We start from a nanobody of 126 residues, modelled against a helix and neighbouring strand of the eukaryotic large ribosomal subunit protein eL30. Every structure and outcome here is a computed prediction, and none comes from experiment.

The target sequence: MVATKKTKKSLESINSRLQLVMKSGKYVLGYKQTLKMIRHGKVKLVILANNCPALRKSEVEYYAMLAKTGVHHYSGNNIELGTACGKYYRVCTLAIIDPGDSDIIRNMPEQTGEK

The starting nanobody: QVQLVESGGGLVQPGGSLRLSCAASGSDFDKRMNGWYRQAPGKQRELVAHIFNGVVKIYADSVKGRFTISRDNAKNTVYLQMNSLKPEDTAVYYCNETYMKESSGIKWYGPADDSWGQGTQVTVSS

This is the structural model for those sequences.
Amino acid sequence: MVATKKTKKSLESINSRLQLVMKSGKYVLGYKQTLKMIRHGKVKLVILANNCPALRKSEVEYYAMLAKTGVHHYSGNNIELGTACGKYYRVCTLAIIDPGDSDIIRNMPEQTGEK
Amino acid sequence: QVQLVESGGGLVQPGGSLRLSCAASGSDFDKRMNGWYRQAPGKQRELVAHIFNGVVKIYADSVKGRFTISRDNAKNTVYLQMNSLKPEDTAVYYCNETYMKESSGIKWYGPADDSWGQGTQVTVSS
């Protein structure tokens, strides 16, 4: 299903940022590796495909919340996310450890508890 | 500021049961993580249980099988059913709520979004 014009533009922007992470940064792919890295405090951003199973999605979100790690719900499915990561297999869950040259983290809200 | 109100604490004999309740003022229950923490004298506050999205329920090892967390969305209330209570469960119990922020397609949770109740004393002794 092709996303709306606004959603499609957002997805294309994320894909470019992801490609740069894949080339210049550090990451892990997959549910188990993502949870491991979240628990160790290494993750800067988690990305979930839009067809991630509900229990798996909720568990990743729970641990990300404990680690104060942002979560992005990718507008594409696990095939599209896998392709964006430069893989020939489906990717449901992605954890960015170091964005490298990518500005993908800059779009995360900078929120503090000072207000 | 969200006001969380705990109730149901008290004095109980070992082996007894209590049910704690946490009433919140908000109605966006599906955007919140709720939990119970406790603090015994001389110890740091520790997690007892979390409930998130109705499908994730996490318990501290020390309470597994004895405590059950649940949520009633219609009443905006989180419960902690405590069975088979032990003297080691004696503590002030706090309910907690974390609101999920969303900006630019990113969901983020942080200390600024945590709400805490005032605590309710649970004492387990003969």

Residues are numbered sequentially along each chain, without an antibody scheme. On the helix, the binder's CDR1 and CDR2 loops gather around target Tyr62, with Met33, His50, Phe52, Val56 and Ile58 all against it. CDR3 reaches target Met65 and the strand beyond, where the backbone of binder Lys107 hydrogen-bonds to that of target Val71. Every swap is made in the binder.

Our first mutant is Phe52Asn + Ser103Thr. Phe52, in CDR2, lies against target Ser58, Glu61, Tyr62 and Met65, while Ser103, in CDR3, only grazes target Pro109. The predicted effect is negative, and we keep the starting design. The mutant cannot be placed reliably, perhaps because a small polar amide cannot cover the helix as a phenyl ring does.

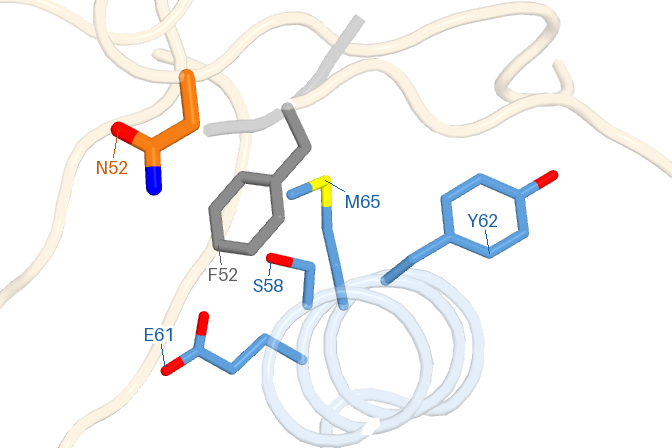
Phe52Asn beside target Ser58, Glu61, Tyr62 and Met65, with the old side chain gray, the new one orange and the target's residues blue. These views use one predicted model apiece and draw its polar contacts as dashes; a bond that most other predictions lack is treated as absent in the text.

Next comes Val56Ile + Thr98Ala. Val56 of CDR2 rests on target Ser58, Glu59 and Tyr62, and Thr98 of CDR3 on target Met65. This mutant is inferior by the score, and its pose is uncertain. Isoleucine may crowd the helix, or alanine may leave a gap; we cannot separate the two.

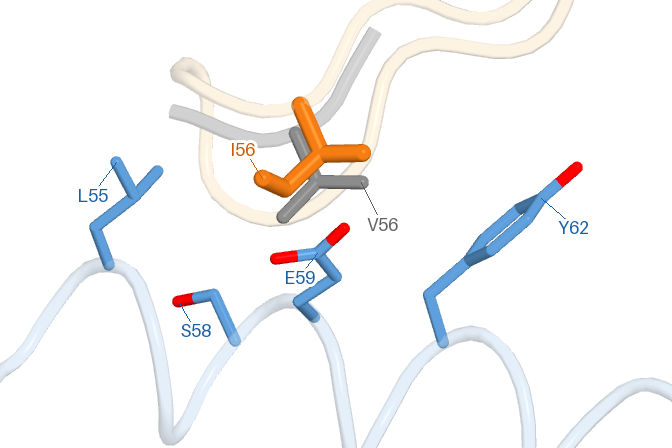
Val56Ile with target Leu55, Ser58, Glu59 and Tyr62.

Ser103Asn + Pro111Lys changes CDR3 residues that brush target Pro109 and Lys68, respectively. The score is essentially unchanged, so the starting design stays. Neither new side chain holds a steady contact, which suggests that these positions contribute little directly.

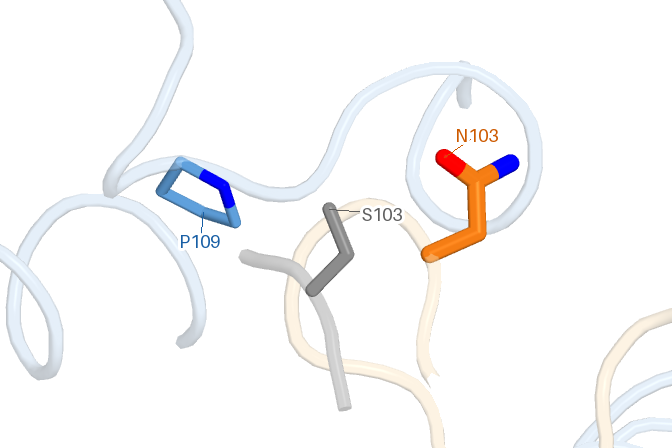
Ser103Asn with target Pro109.

Now take Gly105Lys + Tyr109Phe + Ala112Met, all in CDR3. Gly105 skims target Val71, His72 and His73, Tyr109 leans on target Met65, and Ala112 has no lasting contact. The predicted effect is neutral, and the swaps are not kept. The pose does shift: Phe109 moves to target Gly70, Met112 covers target Met65, and binder Trp108 meets target Val71, while Lys105 only grazes target Arg106, Met108 and Glu110. One arrangement seems to have been traded for a comparable one.

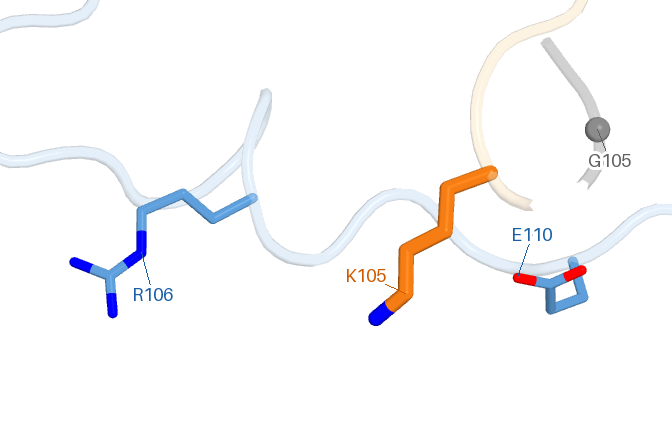
Gly105Lys with target Arg106 and Glu110, the old binder laid onto the new pose.

In Ile58Asp + Gly105Glu + Tyr109Asn, we replace the CDR2 isoleucine on target Tyr62, the glycine beside the strand and the tyrosine on target Met65. The result is far inferior by the score, with no dependable pose. Charged or polar groups are costly to take out of water, so they probably make poor substitutes on this hydrophobic patch.

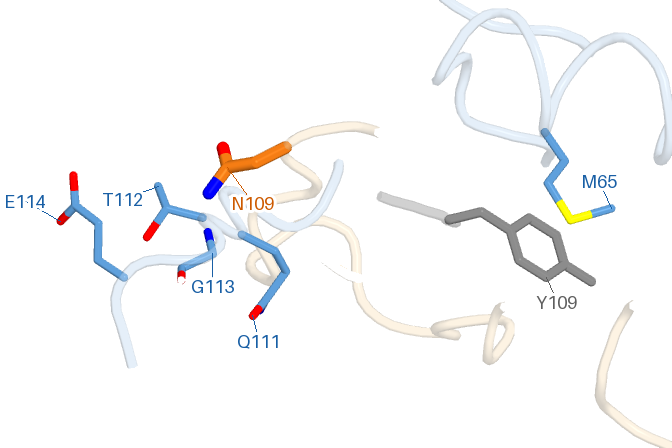
Tyr109Asn with target Met65 and Gln111 through Glu114, the mutant laid onto the earlier design's pose.

Ser104Ala + Pro111Gly involves a CDR3 serine with no steady partner and the proline that just reaches target Lys68. Here the predicted effect is negative, and the binder's placement becomes unclear. The contacts do not explain this, though glycine in place of proline could loosen the loop.

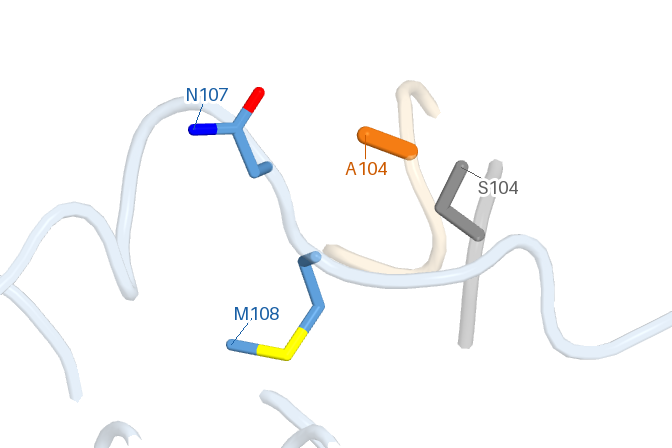
Ser104Ala with target Asn107 and Met108.

Back in CDR2, consider His50Ile + Val55Met. His50 both presses against target Tyr62 and hydrogen-bonds to it, whereas Val55 hardly reaches target Ser58. The predicted effect is strongly negative, and no convincing pose emerges. An isoleucine side chain cannot make that hydrogen bond, a plausible cause, although the methionine may contribute.

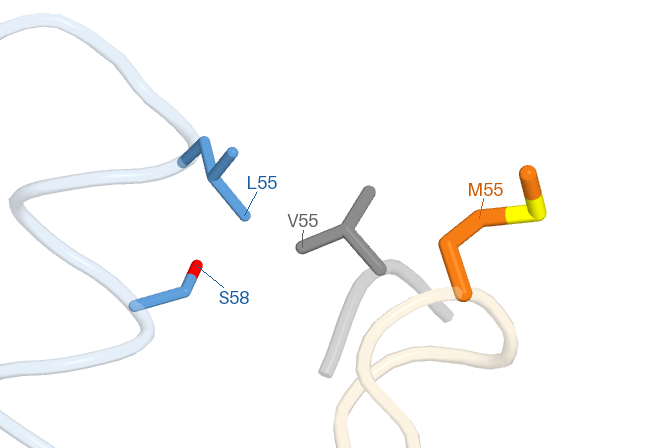
Val55Met with target Leu55 and Ser58, the mutant laid onto the earlier design's pose.

Phe52Leu + Tyr109Phe alters the ring that spans the helix from target Ser58 to Met65, and the tyrosine that shares that methionine. By the score, this mutant is far inferior. It has no settled pose. Phe109 appeared earlier in a neutral combination, so suspicion falls on leucine's smaller, nonaromatic surface, without proof.

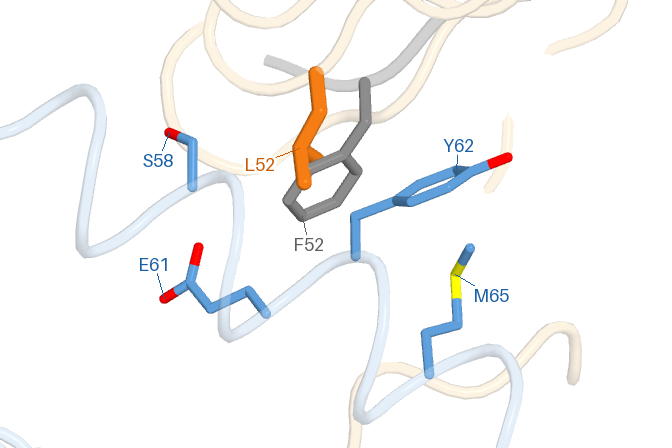
Phe52Leu with target Ser58, Glu61, Tyr62 and Met65.

With Phe52Met + Thr98Ser + Tyr109Trp, every residue being replaced touches target Met65. We get a large negative predicted effect and no trustworthy placement. A flexible chain for a ring, a missing methyl group and a bulkier aromatic all reshape the surface facing that methionine, so broadly similar chemistry may be insufficient when the shapes differ.

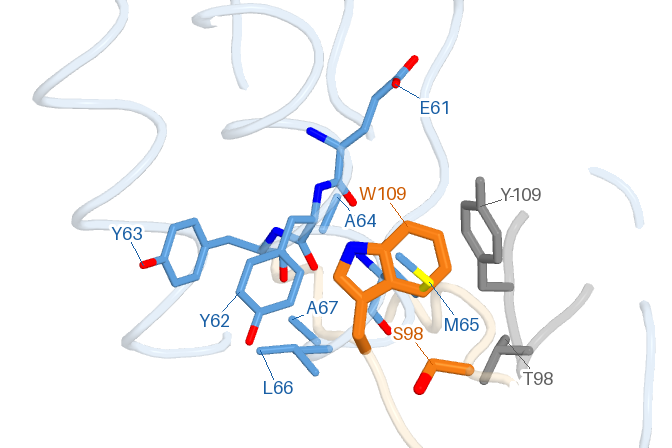
Tyr109Trp + Thr98Ser with target Glu61 through Ala67, the mutant laid onto the earlier design's pose.

Met33Trp + Pro111Gln brings us to CDR1, where Met33 nestles against target Tyr62, Met65 and Leu66; Pro111, as before, brushes target Lys68. This pair scores as far inferior, and the pose is unresolved. A rigid indole may be too large for the space that methionine fills, though losing the proline could also matter.

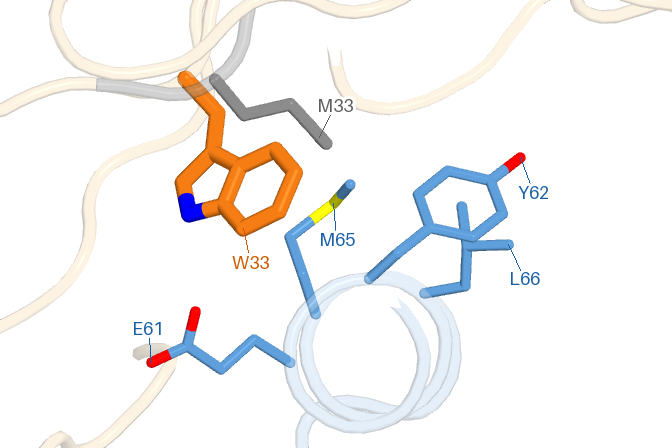
Met33Trp with target Glu61, Tyr62, Met65 and Leu66.

Ser104His + Tyr109Asp replaces a serine without a stable contact and the tyrosine lying on target Met65. The predicted effect is strongly negative, leaving the start as the best design so far. There is no reliable pose to inspect, but a carboxylate would probably be a poor neighbour for the nonpolar methionine.

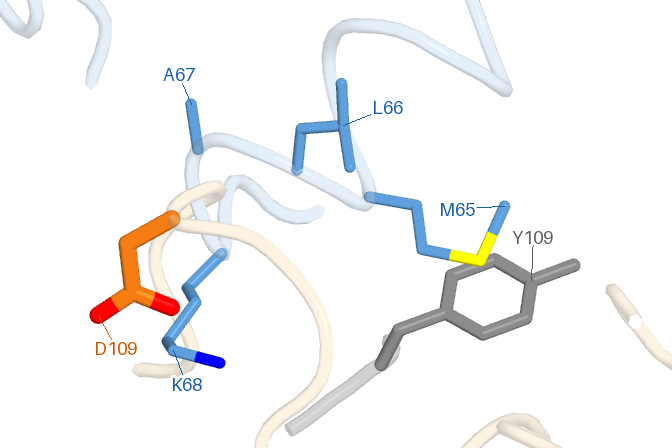
Tyr109Asp with target Met65, Leu66, Ala67 and Lys68, the mutant laid onto the earlier design's pose.

Met33Leu + Ile58Lys + Lys107Trp puts a swap in each CDR. Met33 touches target Tyr62, Met65 and Leu66, Ile58 touches target Tyr62, and Lys107 lies on target His73 while its backbone bonds to target Val71. The mutant is superior by the score and becomes the best design so far, with all three swaps carried forward.

Leu33 keeps the methionine's partners, but Lys58 only grazes target Tyr62, and Trp107 only grazes target Val71. Meanwhile, binder Lys57 gains a salt bridge to target Glu59, a hydrogen bond to target Ser58 and packing against target Tyr62. Binder Asn53 loses its hydrogen bond to target Ser58, and binder Val56 comes away from target Ser58 and Tyr62. The benefit may therefore be indirect, through a rearranged CDR2, and no single swap can claim it.

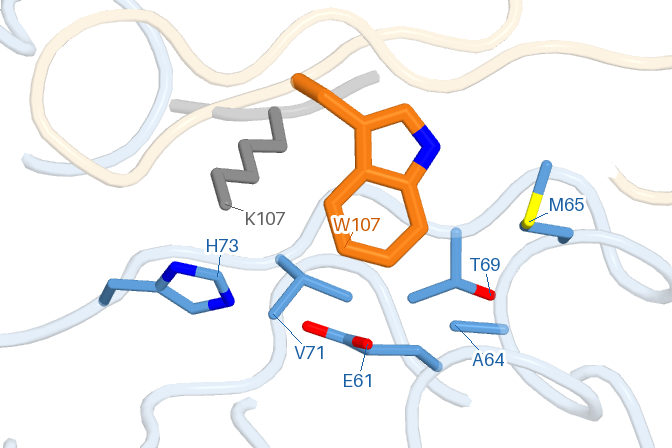
Lys107Trp with target Glu61, Ala64, Met65, Thr69, Val71 and His73.

On that background comes His50Phe + Gly105Gln. His50 still lies against target Tyr62 and hydrogen-bonds to it, and Gly105 now has no steady contact. The predicted effect is large and negative, with no clear pose. Phenylalanine supplies a ring but lacks histidine's nitrogens. Both replacements of His50 thus point toward the hydrogen bond, although each came with another swap.

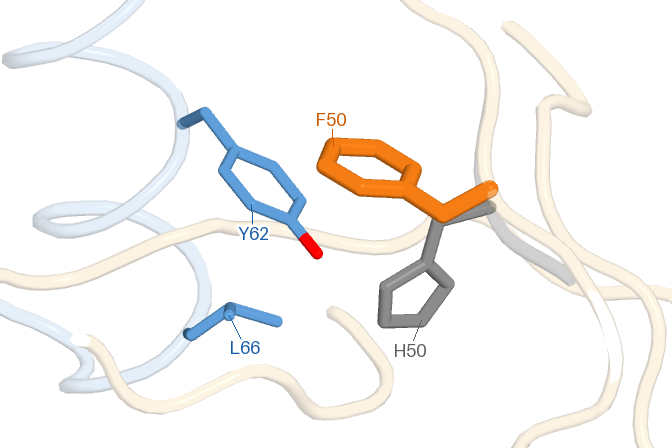
His50Phe with target Tyr62 and Leu66, the mutant laid onto the earlier design's pose.

In Leu33Phe + Phe52Leu + Asp114Ser, the old leucine covers target Tyr62, Met65 and Leu66, the phenylalanine covers target Ser58, Glu61, Tyr62 and Met65, and the CDR3 aspartate brushes target Lys68. The score marks this mutant as inferior. In a shifted pose, Phe33 loses target Leu66, Leu52 loses target Ser58 and Met65, and Ser114 has no steady partner. Binder Tyr109 replaces binder Met100 on target Met65, and the backbone of binder Gly105 bonds to target His72. Those gains apparently do not make up for thinner coverage of the helix.

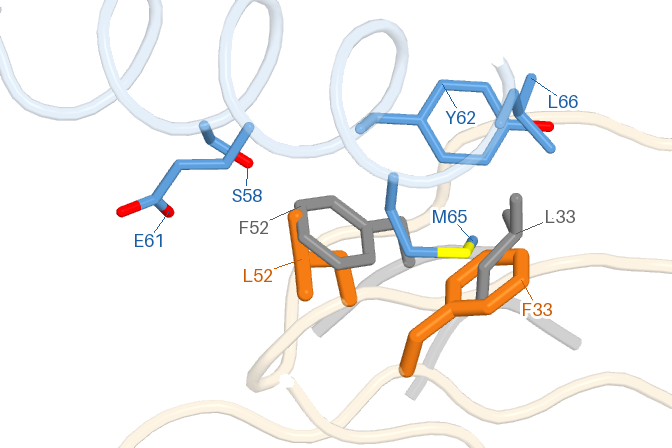
Phe52Leu + Leu33Phe with target Ser58, Glu61, Tyr62, Met65 and Leu66.

Phe52Ile + Tyr109Leu changes the same ring on the helix, along with a tyrosine that has no steady contact in the best design so far. It is far inferior by the score and cannot be positioned with confidence. Isoleucine branches close to the backbone and probably cannot reproduce the ring's flat face.

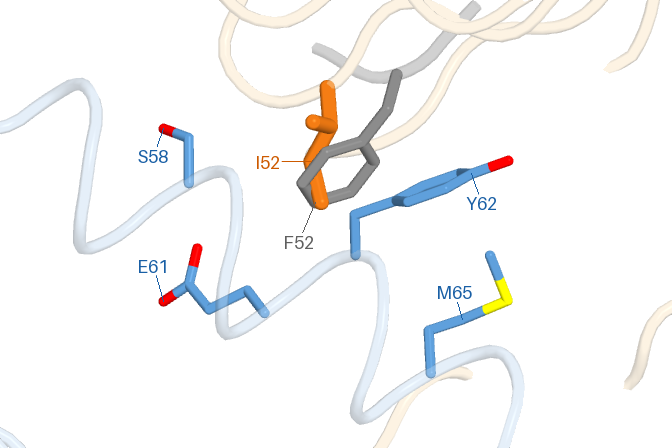
Phe52Ile with target Ser58, Glu61, Tyr62 and Met65.

Then we have Phe52His + Trp107Ile, replacing that helix-covering phenylalanine and the tryptophan that skims target Val71. The predicted effect is strongly negative, and the pose is again uncertain. Histidine, though aromatic, may be too small or polar here, or isoleucine may disturb CDR3 beside the strand.

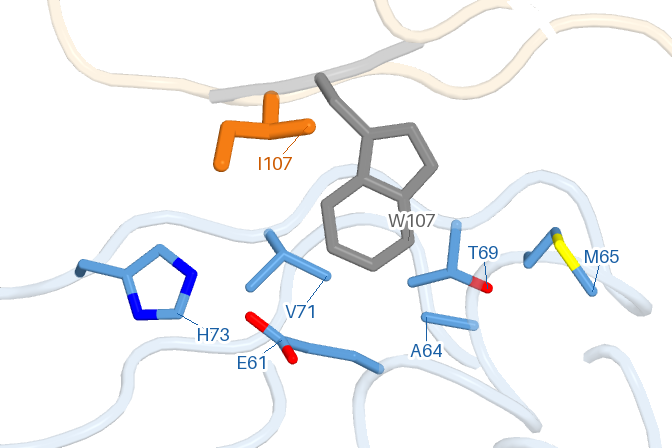
Trp107Ile with target Glu61, Ala64, Met65, Thr69, Val71 and His73.

Now consider Lys31Tyr + Tyr109Pro. Lys31, in CDR1, forms a salt bridge with target Glu61 but also sits near the like charge of target Lys57. Tyr109 has no steady partner. This mutant is far superior by the score, and both swaps join the best design so far.

The pose shifts, with Tyr31 lying against target Glu61 and His73, and binder Pro109 against target Met65, Lys68 and Thr69. Binder Lys57 takes over packing on target Ser58 from binder Phe52, the backbone of binder Gly105 bonds to target His72, and binder Ile106 meets target Leu45. Relief of charge repulsion, new packing and a stiffer CDR3 could each help outweigh the lost salt bridge, but we cannot divide the credit.

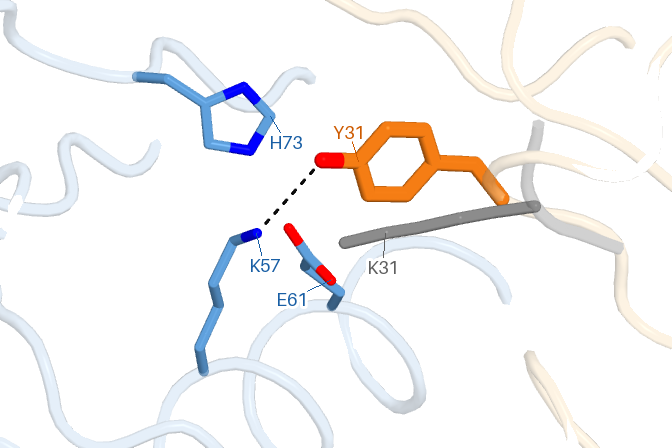
Lys31Tyr with target Lys57, Glu61 and His73.

Phe52Tyr + Tyr99Phe adds a hydroxyl to one ring and removes it from another. Phe52 now rests on target Glu61, Tyr62 and Met65, while Tyr99 of CDR3 grazes target Met65. The predicted effect is positive, and both swaps are kept. Tyr52 hydrogen-bonds to target Glu61 and stays against it and target Met65, though no longer against target Tyr62. Phe99 remains marginal, and binder Met100 trades target Ala64 for target Glu61. Adding a polar bond while retaining a full-sized ring is the likely explanation, although the swaps were not tested apart.

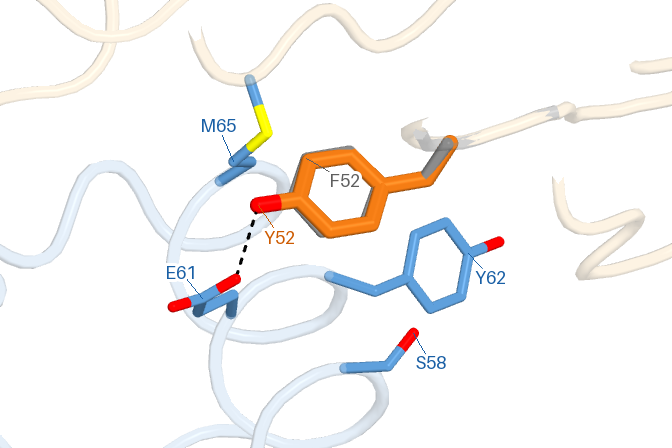
Phe52Tyr with target Ser58, Glu61, Tyr62 and Met65.

That mutant is the best design overall, carrying Lys31Tyr + Met33Leu + Phe52Tyr + Ile58Lys + Tyr99Phe + Lys107Trp + Tyr109Pro. It is far superior to the start by the score, and its interface is predicted with confidence.

The final sequence: QVQLVESGGGLVQPGGSLRLSCAASGSDFDYRLNGWYRQAPGKQRELVAHIYNGVVKKYADSVKGRFTISRDNAKNTVYLQMNSLKPEDTAVYYCNETFMKESSGIWWPGPADDSWGQGTQVTVSS

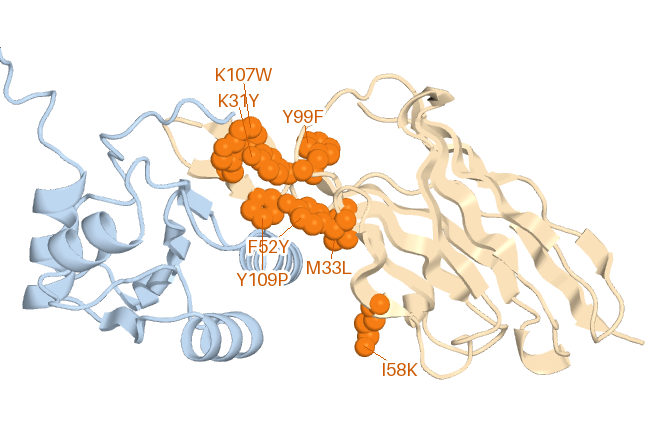
The whole final complex, with the target pale blue, the binder pale orange and the side chains that differ from the start as orange spheres.

So what does this target want from a binder? The predictions favor close coverage of its helix at Glu61, Tyr62 and Met65. On the binder, that means a medium-sized aliphatic residue such as leucine at 33, histidine at 50 to hydrogen-bond to target Tyr62, and tyrosine at 52 to combine packing with a bond to target Glu61. Around these, they favor tyrosine at 31, lysine at 57 opposite target Glu59, and binder Thr98, Met100 and Pro109 against target Met65.

Beside the helix, the favored CDR3 uses the backbone of Gly105, Trp107 and Gly110 to hydrogen-bond to target His72, Val71 and Lys68, respectively, while the binder's hydrophobic Ile106 and Trp108 cover target Gly70 and Ile105.

Because the swaps always came in groups, the warnings are inferences too. The predictions argue against replacing binder His50 with a nonpolar residue, against smaller or nonaromatic side chains at 52, against bulky rings at 33, and against aspartate or asparagine at 109, near target Met65.